Target, a bacterial O-acetyl-ADP-ribose deacetylase: MQKTWSAGPGRLSVREGDITRLNVDAIVNAANSRLAGGGGVDGAIHHAAGIDLLQAACREIIREIGSLPPGEAVLTPGFNLSASHIIHTVGPIWRGGDDNEPALLGNAYRNSLRLAHRHELRTVAFPAISCGVYGYPVEDAARIALSALMEGLEQGLVTEAVMVLHGETAFRTWSRIAEDIL

Starting minibinder: QEEEERREERRLFKMAAKFFEKNEEGFRLFVKVYIKYSTSKDRETREAAFELMKKLVKKAAAEQ

The site spans a target helix carrying L53, A56, A57 and E60, strand residues L75 to P77 and H85, the loop from F79 to S84, and a charged edge from R118 to R122. The binder meets it mainly through helices 1 and 2. All structures and binding outcomes here are computed predictions, not measurements. Each variant edits the incumbent, the best binder so far, and is compared with it.

## S38G/R43E

Binder S38 rests against target L75 and hydrogen-bonds through its backbone to H119, while R43 forms a salt bridge with target E120. The predicted verdict is strongly destabilizing for binding. No reliable pose emerges. Glutamate would likely repel E120, and glycine may loosen helix 2.

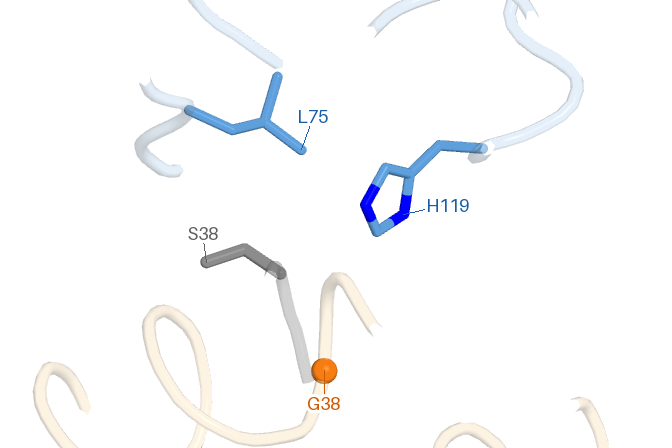
S38G on the incumbent's pose near target L75 and H119, with the old side chain gray, the new one orange and target residues blue. The close-ups each come from a single predicted structure, whose polar contacts are dashed; the text goes by what most predictions agree on, which may be fewer bonds.

## A17E/R28S/F30M

Binder A17 contacts target F79, R28 pairs with target E60 near R63, and F30 has no stable partner. This binder is predicted to bind far more weakly than the incumbent. Its placement is uncertain, but a charge beside nonpolar F79 and a lost salt bridge are plausible costs.

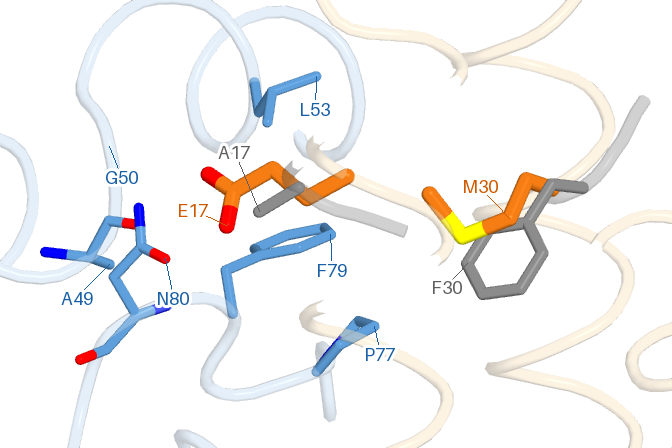
A17E and F30M on the incumbent's pose, near target L53, P77 and F79.

## E9S/K14N/Y34Q

Binder E9 and Y34 both hydrogen-bond to target H85. Y34 also covers L75 to P77 and bonds to the T76 backbone, while K14 grazes the F79 loop. The variant shows much poorer predicted binding. It has no dependable pose, perhaps because glutamine cannot replace a ring lying across the strand.

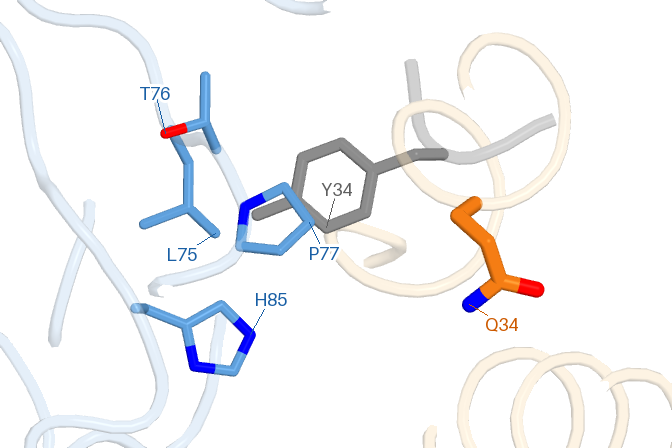
Y34Q with target L75, T76, P77 and H85.

## E2D/R28L/S38Y

Binder E2 forms a salt bridge with target R122, R28 another with E60, and S38 adjoins L75 and H119. The edits render the binder less potent in prediction. D2 keeps its bridge and Y38 adds contact with target V74, but L28 only leans on E60, and binder R43 loses E120. The added packing apparently does not repay the lost charge pairs.

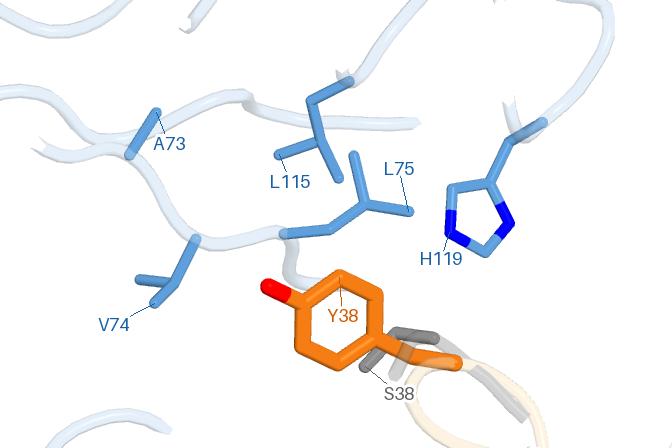
S38Y with target V74, L75, L115 and H119.

## A17E/R28A/R46F

Binder A17 touches target F79, R28 engages E60, and R46 brushes R118 and H119. Versus the incumbent, the variant is predicted to bind worse. The pose changes, leaving A28 and F46 without stable partners. E17 lies against target L53 and near D52, whose negative charge probably disfavors it.

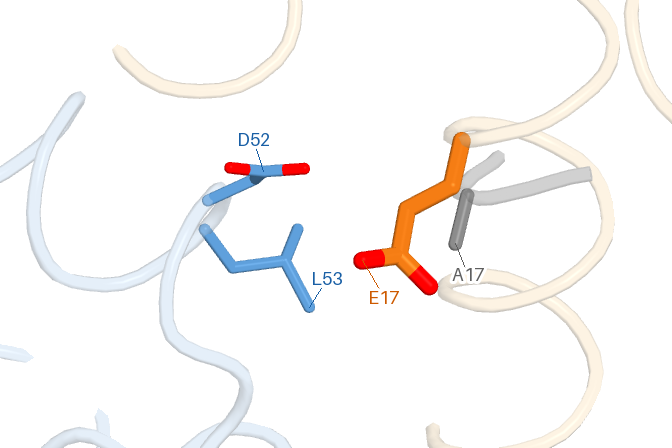
A17E near target D52 and L53, with the old binder overlaid on the new pose.

## R6I/R10K/S38G

Binder R6 lies against target D25 and L121 and bonds to the E120 backbone. R10 contacts target S82 to S84, and S38 meets L75 and H119. The computed effect is destabilizing for binding. K10 hydrogen-bonds to target N23 and the S82 backbone, but I6 and G38 barely reach the surface, and binder Y34 loses its bond to T76. The shorter side chains at 6 and 38 may outweigh the new bonds.

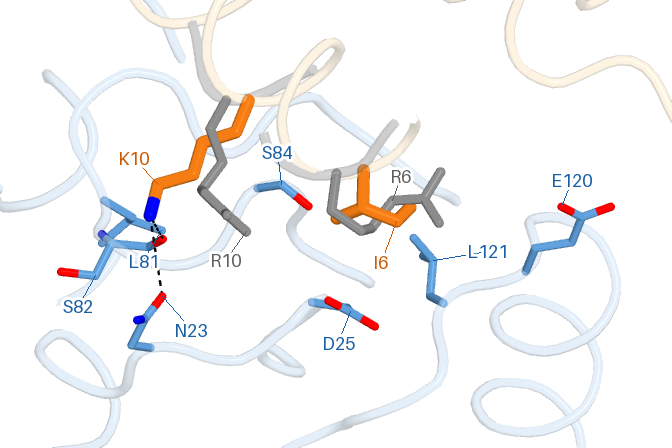
R10K and R6I with target N23, D25, S82, S84, E120 and L121.

## E2D/A16V/Y37E

Binder E2 pairs with target R122, A16 has no regular contact, and Y37 skims H85 and H119. This binder is expected to bind more weakly. It adopts another pose in which none of the edited residues holds the target. D2 kept its bridge in E2D/R28L/S38Y, so the contacts leave the cause unclear.

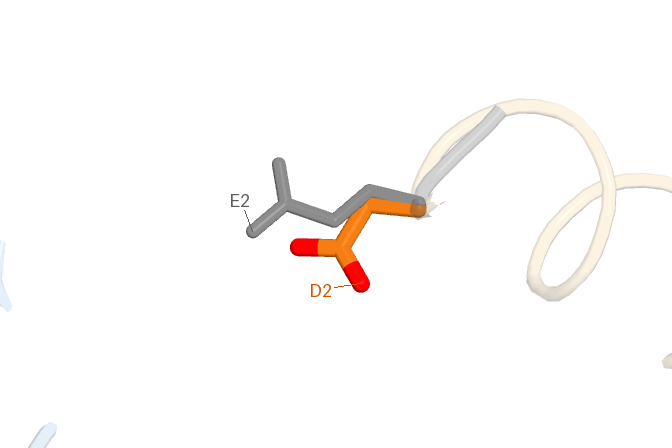
E2D with the old binder overlaid on the new pose and no target residue near enough to draw.

## R10Y/V31S

Binder R10 lies along target S82 to S84, and V31 sits against A57 and E60. The variant shows far poorer modeled binding and cannot be placed reliably. Serine removes nonpolar surface facing A57, and a rigid tyrosine may suit the polar loop poorly.

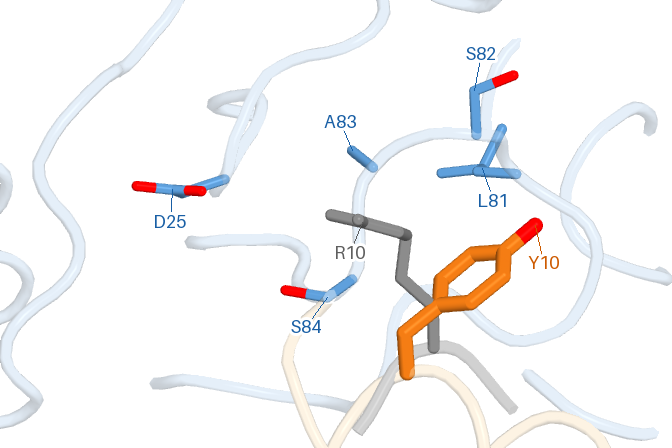
R10Y with target D25 and L81 to S84.

## R28K/K41W

Binder R28 bridges to target E60, and K41 lightly touches R118. The edits render the binder much less potent in the model. W41 settles against R118, but K28 holds no target residue, and binder A17 loses F79. Positive charge alone may not suffice at 28, although tryptophan could also be disturbing the fit.

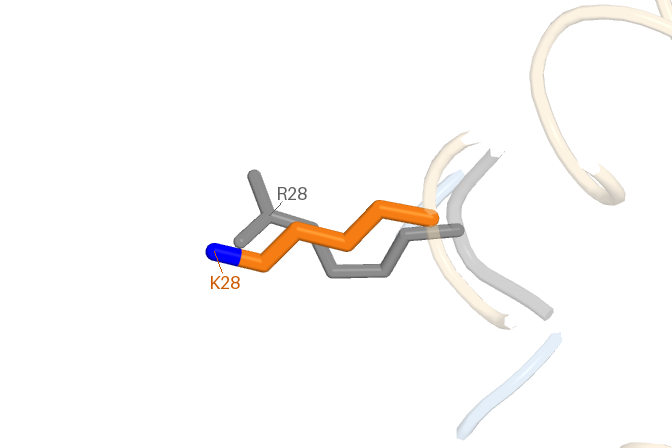
R28K with the old binder overlaid on the new pose and no target residue within drawing range.

## R6A/R43Y

Binder R6 contacts target D25, L121 and the E120 backbone, and R43 pairs with the E120 side chain. Versus the incumbent, predicted binding is worse. A6 only grazes D25 and S84, and Y43 finds no lasting partner. Losing both arginines probably weakens the hold on the acidic E120 region.

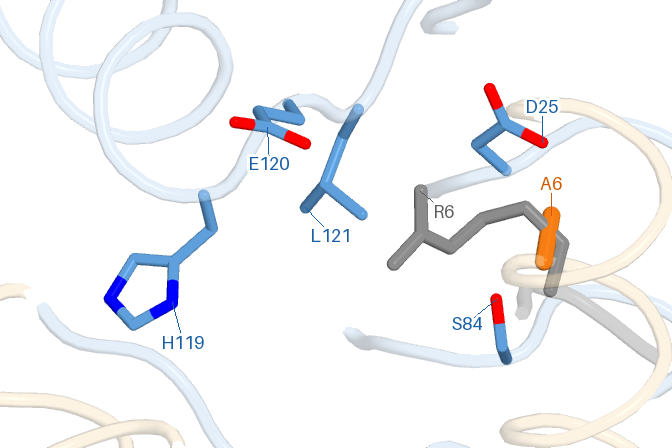
R6A with target D25, S84 and H119 to L121.

## R28N/R46E

Binder R28 forms its salt bridge with target E60, while R46 sits at the fringe of R118 and H119. The predicted verdict is destabilizing for binding. N28 touches E60 without pairing charges, binder I35 loses E60, and E46 stays off the target. A weaker hold on E60 is a likely contributor.

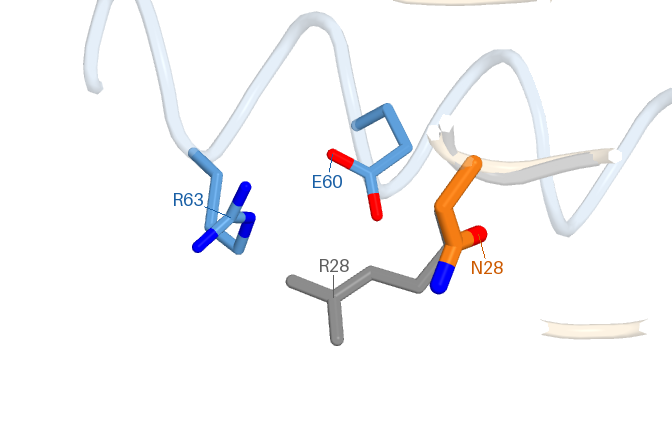
R28N with target E60 and R63.

## R10K/A17G/Y37F

Binder R10 contacts target S82 to S84, A17 meets F79, and Y37 lightly touches H85 and H119. This binder is predicted to bind about as strongly as the incumbent, which stays. K10 bonds to the S82 backbone and F37 rests against both histidines, while G17 gives up F79 and just reaches L53. The gains and losses may cancel.

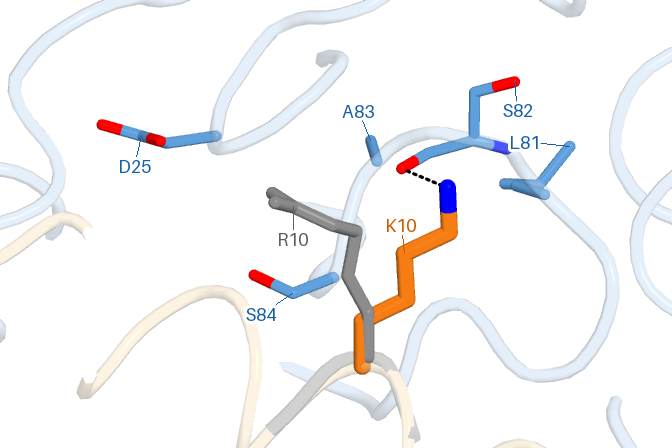
R10K with target D25 and L81 to S84.

## R10K/F13M/V31F

Binder R10 borders the target's S82 loop, F13 covers P77, S84 and H85, and V31 contacts A57 and E60. The variant shows much poorer predicted binding. K10 bonds to target N23 and F31 reaches I61 and P77, but M13 retains only P77. Methionine probably cannot supply the ring's broad face, and F31 may be too bulky.

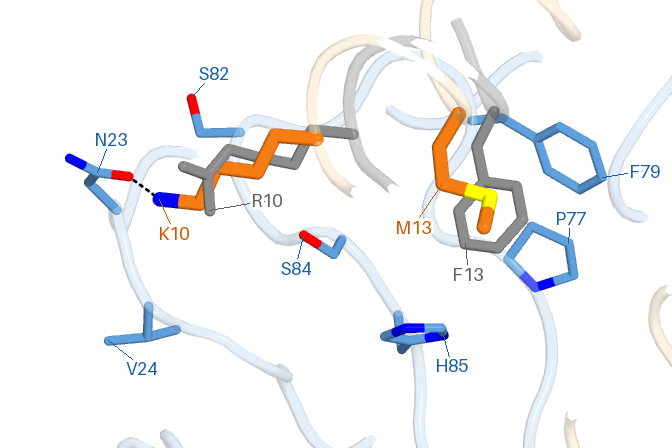
R10K and F13M with target N23, P77, F79, S82, S84 and H85.

## R10K/V31L

Binder R10 runs along target S82 to S84, and V31 faces A57 and E60. The edits render the binder more potent in prediction, and both carry forward in the new incumbent. K10 bonds to the S82 backbone, L31 extends to target A56, and binder A17 shifts from F79 to L53. Leucine plausibly fills the space over the alanines better. R10K also occurs in neutral and poorer variants, which points toward V31L without isolating it.

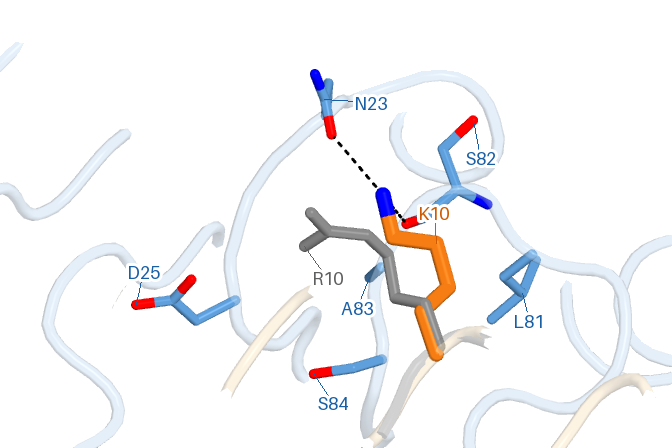
R10K with target N23, D25 and L81 to S84.

## K14R/Y34H/T39K

Binder K14 grazes target F79 to L81, and T39 has no stable partner. Y34 covers target L75 to P77 and bonds to T76 and H85. Versus the incumbent, the variant is predicted to bind far better, and all three edits carry forward.

R14 hydrogen-bonds to the target backbone at F79 and L81, and K39 forms a salt bridge with target E64. H34 keeps the strand packing without tyrosine's hydrogen bonds, and binder E9 switches its bond from H85 to S84. The new polar anchors probably drive the gain, though their shares are unresolved.

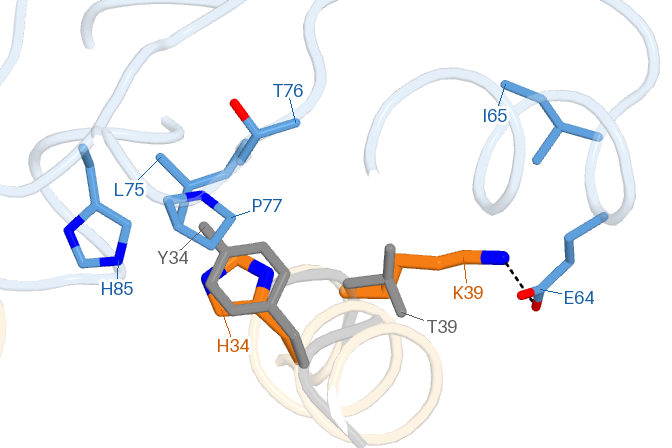
Y34H and T39K with target E64, I65, L75 to P77 and H85.

## F27Y/K32E

Binder F27 nestles among target L53, A56 and F79, and K32 lies against E60. The computed effect is strongly destabilizing for binding. No credible pose results. The edits would put a hydroxyl in a nonpolar patch and a negative charge beside E60, and either could be costly.

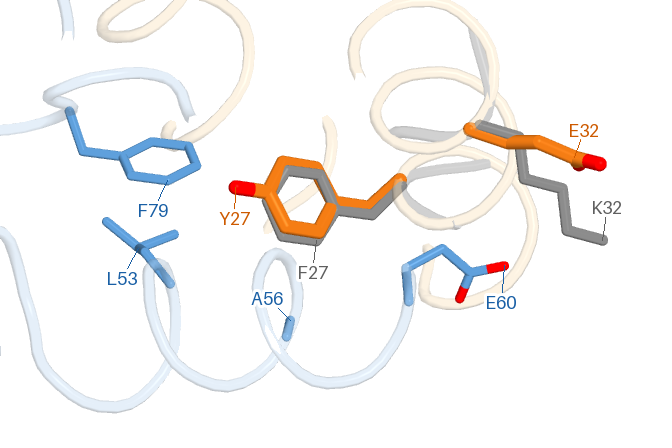
F27Y and K32E on the incumbent's pose, with target L53, A56, E60 and F79.

## E9V/R28L/R46M

In the incumbent, binder E9 bonds to target S84 and touches H85, R28 pairs with E60, and R46 bonds to the R118 backbone. This binder is predicted to bind far more weakly. V9 and M46 make only glancing contact, L28 touches E60 without a salt bridge, and binder H34 loses L75. Nonpolar side chains cannot replace these polar links, which likely explains the decline.

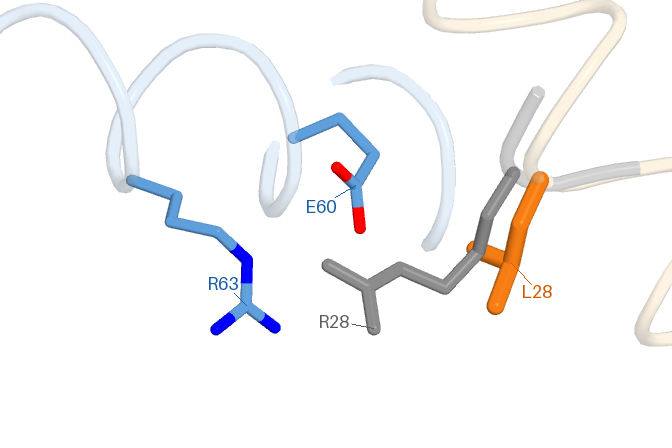
R28L with target E60 and R63.

## The final design and its interface

The best design is R10K/K14R/V31L/Y34H/T39K, predicted to bind far better than the start, with a confidently modeled interface.

Final sequence: QEEEERREEKRLFRMAAKFFEKNEEGFRLFLKVHIKYSKSKDRETREAAFELMKKLVKKAAAEQ

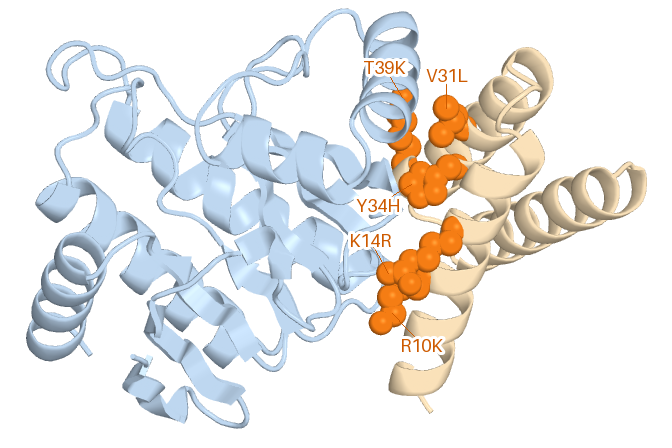
The final complex, with the target pale blue, the binder pale orange and side chains that differ from the start as orange spheres.

Because every variant combines edits, preferences at single positions are inferences. The predictions favor a nonpolar center, with binder F13 over target P77, F79 and H85, F27 against L53, A56 and F79, and medium-sized L31 and I35 along the target helix from A56 to I61. A ring at binder 34 suits L75 to P77, and histidine serves without tyrosine's hydrogen bonds. Small residues remain at binder 17 and 38.

Around this center, the predictions favor long, basic binder side chains. R28 and K39 pair with target E60 and E64, while R6, K10, R14 and R46 bond to the target backbone at E120, S82, F79/L81 and R118. Binder E9 adds a hydrogen bond to S84.

The predictions disfavor replacing binder R28, since every variant that does so fares worse, even with lysine. They also argue against shortening R6, removing the rings at 13 or 34, adding polar groups at 27 or 31, and placing glutamate at 17, 32 or 43, near acidic target residues.